# Designing an antibody against ribonuclease P protein component 1

The target is ribonuclease P protein component 1 from Acidiplasma.

Target sequence: MINNDIYLQEFIGNYIEVISSSNNNNIGLHGYVVDETKNTLIIDHSGKQKVVPKAYSKFRIWISGNPYDLEGSLIIMKPEDRTKEKKKIFKKLRRND

Starting antibody Fv, numbered sequentially along each chain: VH: QVQLQESGPGLVKPSETLSLTCTVSGGSMRGQYWSWIRQPPGKGLEWIGYIYHSGNAYYNPSLKSRVTISVDTAKNQFSLNLNSVTAADTAVYYCARLNVIINLWTGETDPNDVWGQGTPVTVSS VL: DIVMTQSPLSLPVTPGEPASMSCRSSQSLLDRFGDLNLDWYLQKPGQSPQLLIYLASNRASGVSDRFSGSGSGTNFTLKISRVEAEDVGVYYCMQSITYPYTFGPGTKVDIK

All structures and binding effects here are predicted by computation, not measured in a laboratory.

## The heavy-chain loops

What happens on mutating heavy-chain Y to L at position 33, in CDR-H1?

Result: The calculation favors this mutant, which becomes the working design. The starting antibody has no reliable pose, whereas L33 now rests against target D44. The smaller side chain may fit more easily, though there are no earlier contacts to compare.

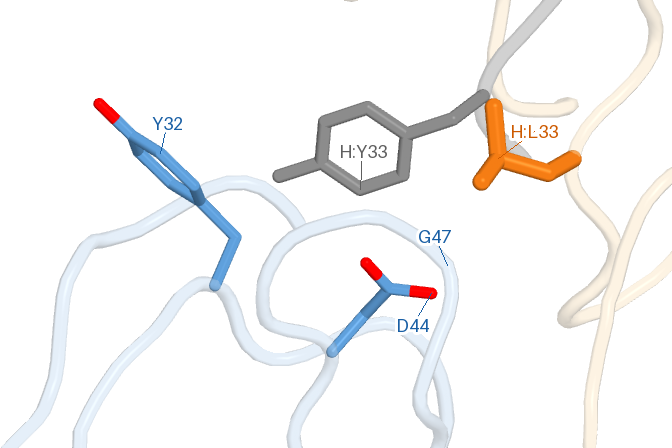
Heavy-chain Y to L at position 33, with the old side chain gray, the new one orange, and target Y32, D44 and G47 blue. Dashes in these pictures mark polar contacts in a single prediction; the text counts only contacts that most of the models share.

What about heavy-chain N to P at position 99 (CDR-H3), with light-chain I to L at position 97 (CDR-L3)?

Result: The pair is strongly disfavored and is dropped. Heavy-chain N99 hydrogen-bonds to target Q49, and light-chain I97 grazes target S46; the mutant cannot be placed confidently. Proline removes the side-chain amide and restricts the backbone, and either could unsettle CDR-H3.

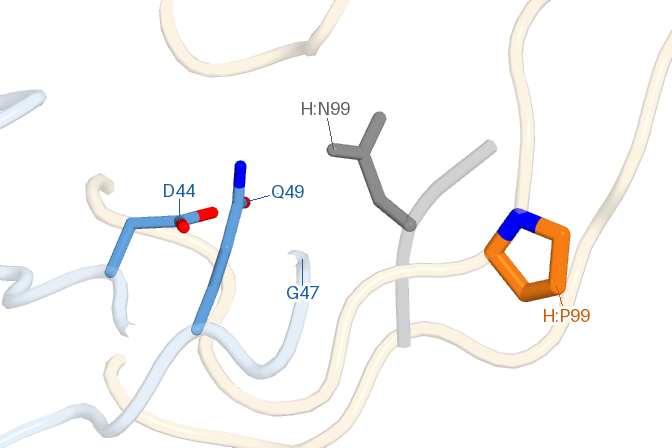
Heavy-chain N to P at position 99, overlaid on the earlier pose, with target D44, G47 and Q49.

How does heavy-chain Y to L at position 52 (CDR-H2) fare alongside heavy-chain I to W at position 102 (CDR-H3)?

Result: The modelled interaction gets much weaker, leaving no dependable pose. In the working design, Y52 lies against target Y32 and V34. Heavy-chain I102 contacts target K48 and K50 while its backbone pairs with target Q49 and V51. Losing the tyrosine ring or crowding the paired strands could be responsible.

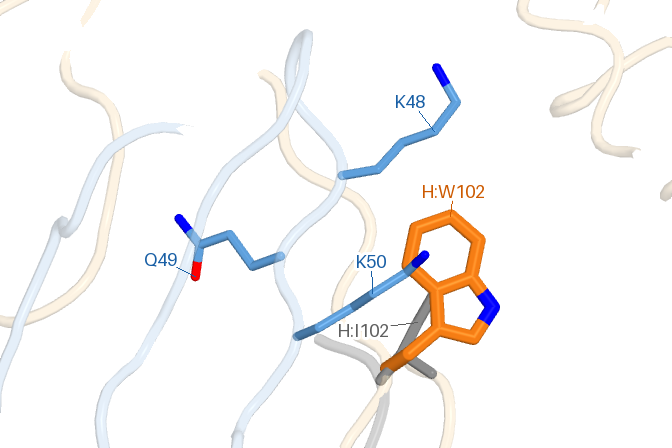
Heavy-chain I to W at position 102, with target K48, Q49 and K50.

What if the only mutation is heavy-chain I to L at position 102?

Result: The calculation strongly disfavors it. The backbone pairing and lysine contacts of I102 give way to an uncertain pose. Leucine is the same size, so shape probably matters: isoleucine branches at the beta carbon, which suits an extended strand.

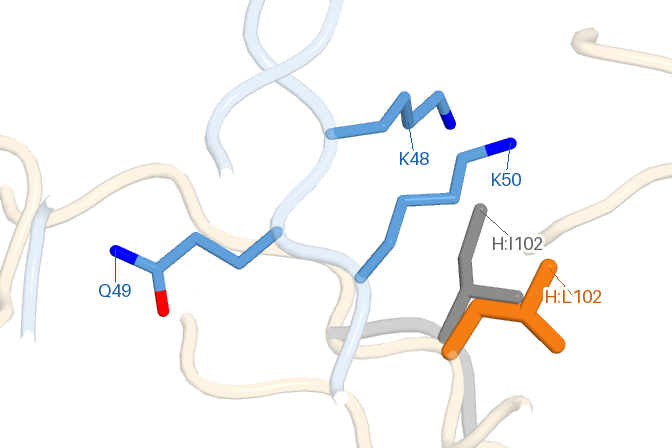
Heavy-chain I to L at position 102, with target K48, Q49 and K50.

What does heavy-chain N to R at position 99 do?

Result: Predicted binding is far weaker. N99 both touches and hydrogen-bonds to target Q49, but arginine yields no trustworthy pose. A long, positive side chain may fit poorly so close to target K48.

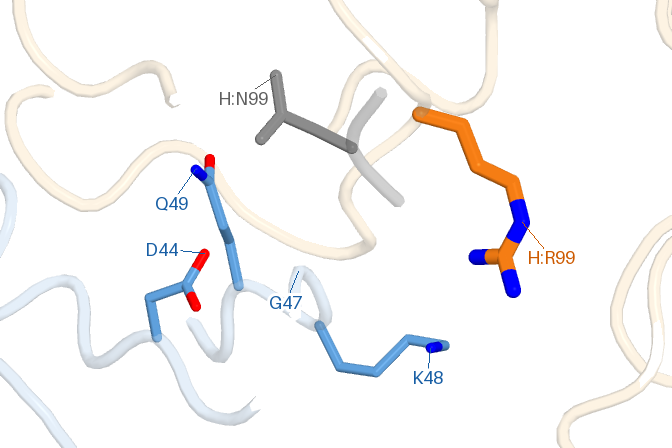
Heavy-chain N to R at position 99, overlaid on the earlier pose, with target D44, G47, K48 and Q49.

And heavy-chain R to H at position 30, in CDR-H1?

Result: The modelled interaction is essentially unchanged, so R30 stays. Arginine only brushes target I12, and histidine brushes target I12, V34 and D35. Such light contacts probably contribute little in this pose.

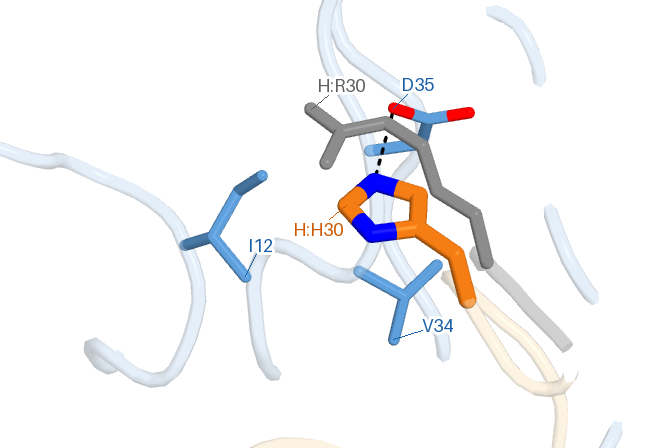
Heavy-chain R to H at position 30, with target I12, V34 and D35.

## The light-chain loops and their heavy-chain partners

What comes of heavy-chain G to S at position 31 (CDR-H1) with light-chain Y to R at position 99 (CDR-L3)?

Result: The calculation shows no clear preference, and neither mutation is kept. Where glycine makes scant contact, S31 hydrogen-bonds to target V34, D35 and Q49. Light-chain R99 trades tyrosine's hydrogen bond to target G47 for a salt bridge with target D44. Heavy-chain Y50 gains hydrogen bonds too, but heavy-chain V100 loses its backbone bond to target G47, and light-chain L55 leaves target K48. Gains and losses may cancel.

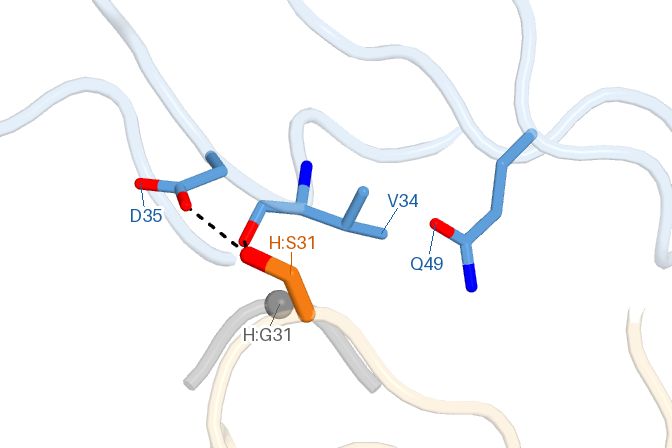
Heavy-chain G to S at position 31, with target V34, D35 and Q49.

How about light-chain F to I at position 33 (CDR-L1) and light-chain Y to P at position 99?

Result: This mutant is heavily disfavored and has no settled pose. In the working design, F33 leans on target L29, while Y99 contacts target S46 and hydrogen-bonds to the target G47 backbone. Both replacements have less reach, and proline cannot donate that bond, so either could be at fault.

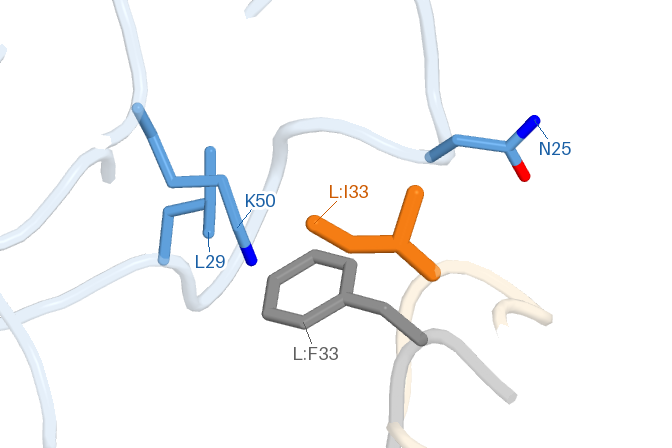
Light-chain F to I at position 33, with target N25, L29 and K50.

What follows from heavy-chain I to V at position 102 with light-chain L to K at position 55 (CDR-L2)?

Result: The modelled interaction weakens sharply, and the pose becomes uncertain. Both original residues press against target K48. Valine keeps beta branching but offers less surface, while the new lysine may repel K48.

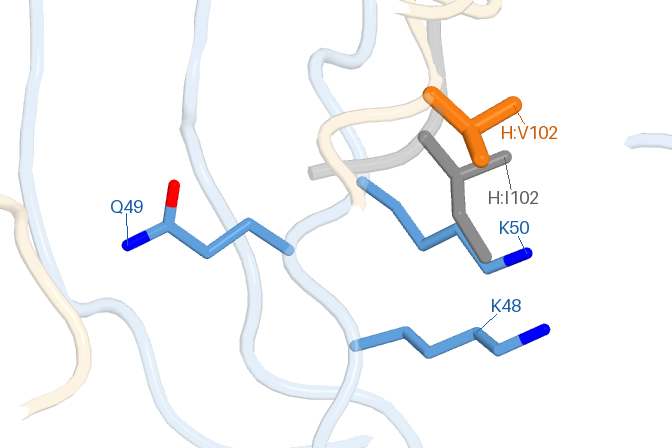
Heavy-chain I to V at position 102, with target K48, Q49 and K50.

What about heavy-chain V to T at position 100 (CDR-H3) with light-chain S to E at position 96 (CDR-L3)?

Result: The calculation strongly disfavors the pair and finds no reliable pose. V100 touches target K48 and pairs its backbone with target G47 and Q49; S96 hydrogen-bonds to target S46 and K48. Glutamate complements lysine's charge but may be too long here, and threonine makes a nonpolar contact more polar.

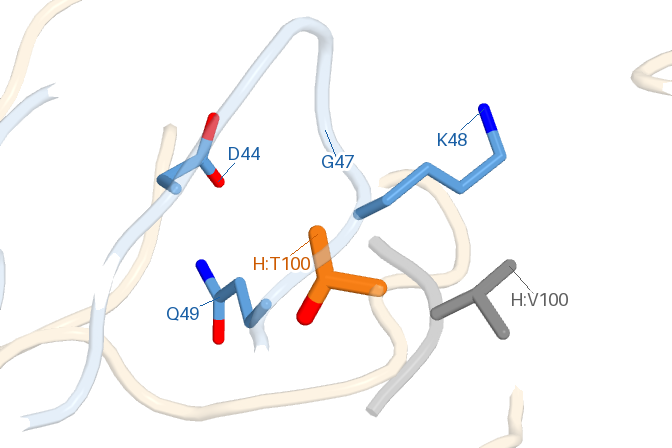
Heavy-chain V to T at position 100, overlaid on the earlier pose, with target D44, G47, K48 and Q49.

## Around the target's S46–G47 turn

What happens with heavy-chain V to I at position 100 and light-chain Y to R at position 101 (CDR-L3)?

Result: The modelled interaction gets stronger, and both mutations enter the working design. I100 keeps the backbone pairing with target Q49 but not G47. R101 retains tyrosine's bond to the target S46 backbone, loses the one to G47, and brings a like charge near target K48. These contacts hardly explain the gain, which may come from new packing elsewhere: heavy-chain L33, Y52 and L104 meet target G47, Q49 and N26, respectively.

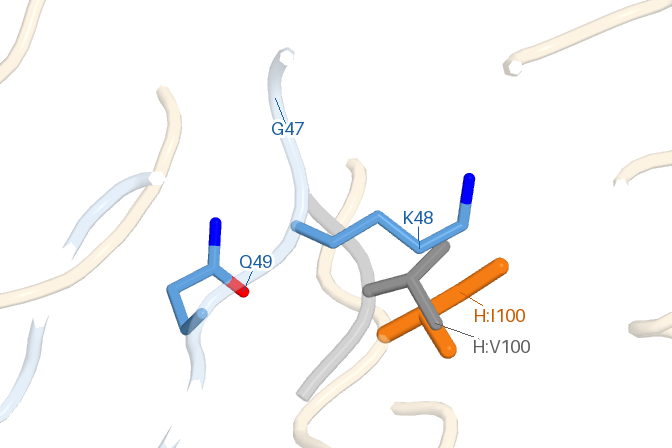
Heavy-chain V to I at position 100, with target G47, K48 and Q49.

How does this design respond to light-chain Y to R at position 99 and light-chain R to H at position 101?

Result: The calculation favors the pair, and both are carried forward. R99 exchanges tyrosine's contacts with target G47 for a salt bridge to target D44. H101 keeps the bond to target S46 and settles against G47, probably easing repulsion from target K48. Heavy-chain Y50 also gains a bond to target G47. Neither mutation can be credited alone.

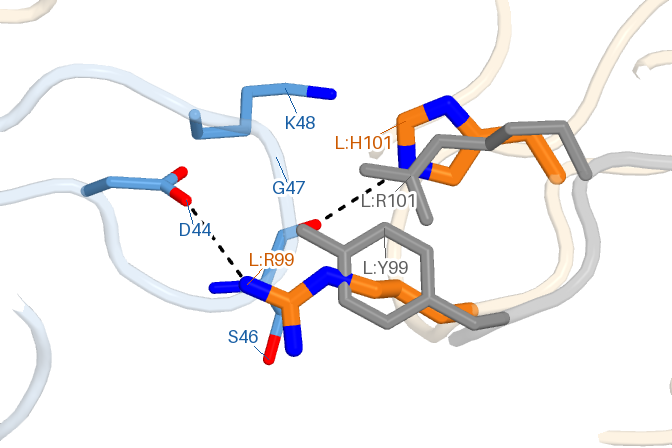
Light-chain Y to R at position 99 and R to H at position 101, with target D44, S46, G47 and K48.

What does light-chain I to L at position 97 do by itself?

Result: Predicted binding stays about level, so I97 remains. Isoleucine skims target S46, and leucine skims target S46 and K48. This suggests that heavy-chain P99 caused the earlier loss when paired with this mutation, although the background has since changed.

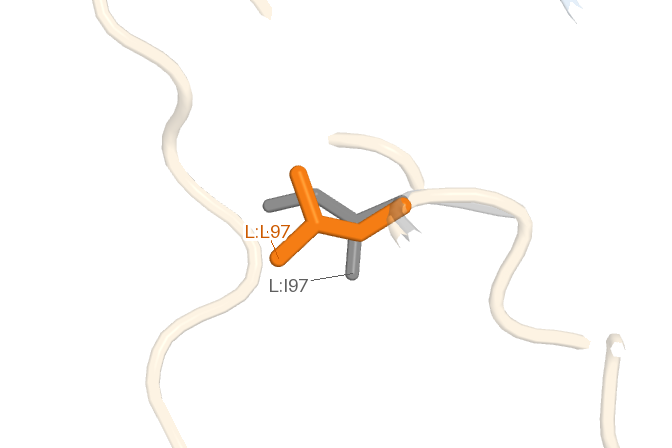
Light-chain I to L at position 97, with no target residue near enough to draw.

What about heavy-chain L to F at position 33 with heavy-chain I to Y at position 101 (CDR-H3)?

Result: The mutant is strongly disfavored, with no convincing pose. L33 sits against target G47 and I101 against target Q49, where rings may be too bulky. That would fit the earlier preference for leucine over tyrosine at heavy-chain position 33.

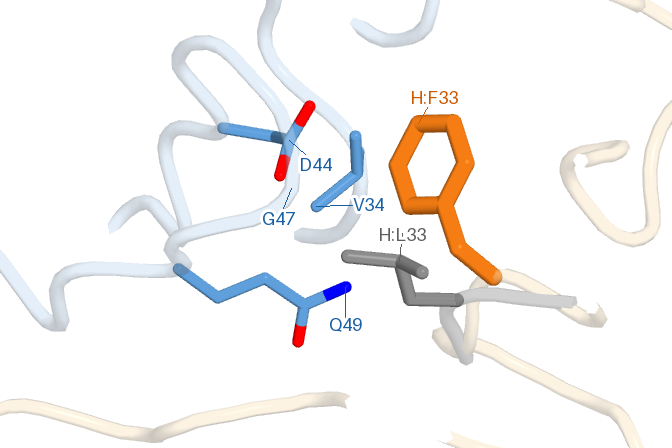
Heavy-chain L to F at position 33, with target V34, D44, G47 and Q49.

## Along the target strand from K48 to V51

What is the effect of heavy-chain Q to K at position 32 (CDR-H1) with heavy-chain I to V at position 100?

Result: The modelled interaction strengthens, making this the working design. Before and after, position 32 only grazes target Q49, and position 100 grazes target K48 and Q49. The benefit may be indirect: heavy-chain N99 gains a bond to the target G47 backbone, and both it and light-chain S96 now nestle against target K48.

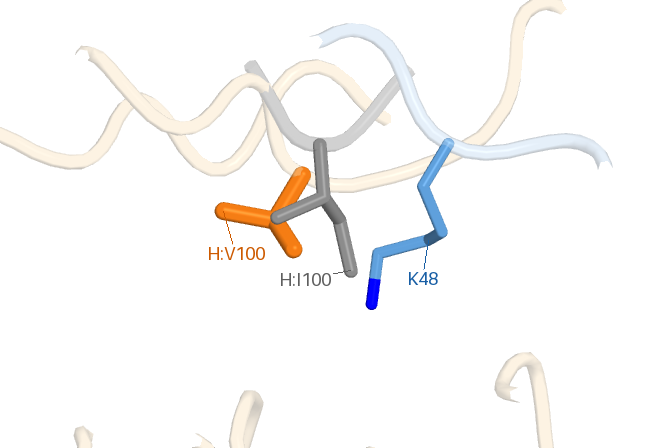
Heavy-chain I to V at position 100, with target K48.

How does heavy-chain L to T at position 104 (CDR-H3) fare with light-chain N to K at position 37 (CDR-L1)?

Result: Predicted binding is much weaker, and the pair is discarded. L104 lies against target K50 and pairs its backbone with target V51, while N37 hydrogen-bonds to target K48. The mutant adopts a different pose, with T104 on target Q49 and K37 just reaching target S46. Lost nonpolar packing or repulsion between lysines could drive the shift.

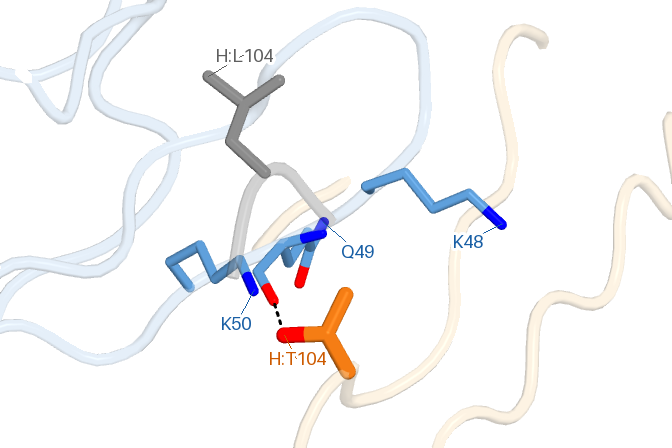
Heavy-chain L to T at position 104, with the old binder overlaid on the new pose beside target K48, Q49 and K50.

## The whole interface

The best design, favored far above the start by the calculation, carries heavy-chain Q to K at position 32 and Y to L at position 33, plus light-chain Y to R at position 99 and Y to H at position 101. Its interface is confidently predicted.

Final sequence: VH: QVQLQESGPGLVKPSETLSLTCTVSGGSMRGKLWSWIRQPPGKGLEWIGYIYHSGNAYYNPSLKSRVTISVDTAKNQFSLNLNSVTAADTAVYYCARLNVIINLWTGETDPNDVWGQGTPVTVSS VL: DIVMTQSPLSLPVTPGEPASMSCRSSQSLLDRFGDLNLDWYLQKPGQSPQLLIYLASNRASGVSDRFSGSGSGTNFTLKISRVEAEDVGVYYCMQSITRPHTFGPGTKVDIK

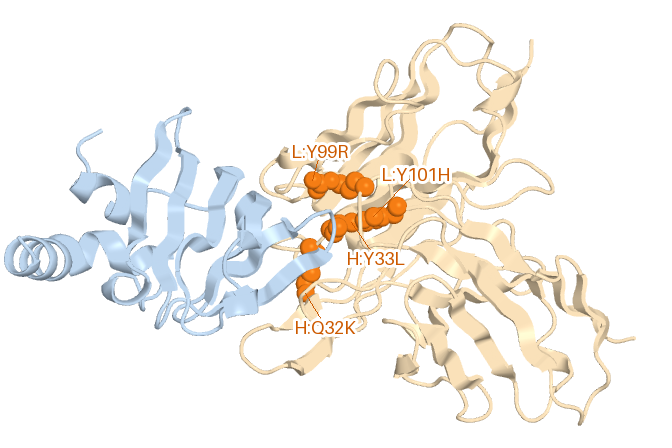
The final complex, with the target pale blue, the binder pale orange, and side chains that differ from the start as orange spheres.

The predictions favor a CDR-H3 that runs along the target strand, with heavy-chain I102 and L104 pairing with its backbone and covering target K50. In the heavy chain, they prefer isoleucine at 102, a compact amide at 99, and leucine over an aromatic ring at 33. Aromatic side chains supply packing elsewhere: heavy-chain Y50 and Y52 on target D44, heavy-chain W105 on target P53, and light-chain F33 on target L29.

The favored design meets target K48 with small, neutral hydrogen-bond partners, light-chain N37 and S96, and holds the neighboring turn with light-chain H101. Salt bridges join light-chain R99 to target D44, light-chain D31 to target K50, and heavy-chain R30 to target D35, though none is shown to help on its own.

The predictions argue most directly against leucine at heavy-chain position 102 and arginine at heavy-chain position 99. More tentatively, they discourage proline at the contact positions tried, bulky rings against the target strand, and added positive charge beside target K48.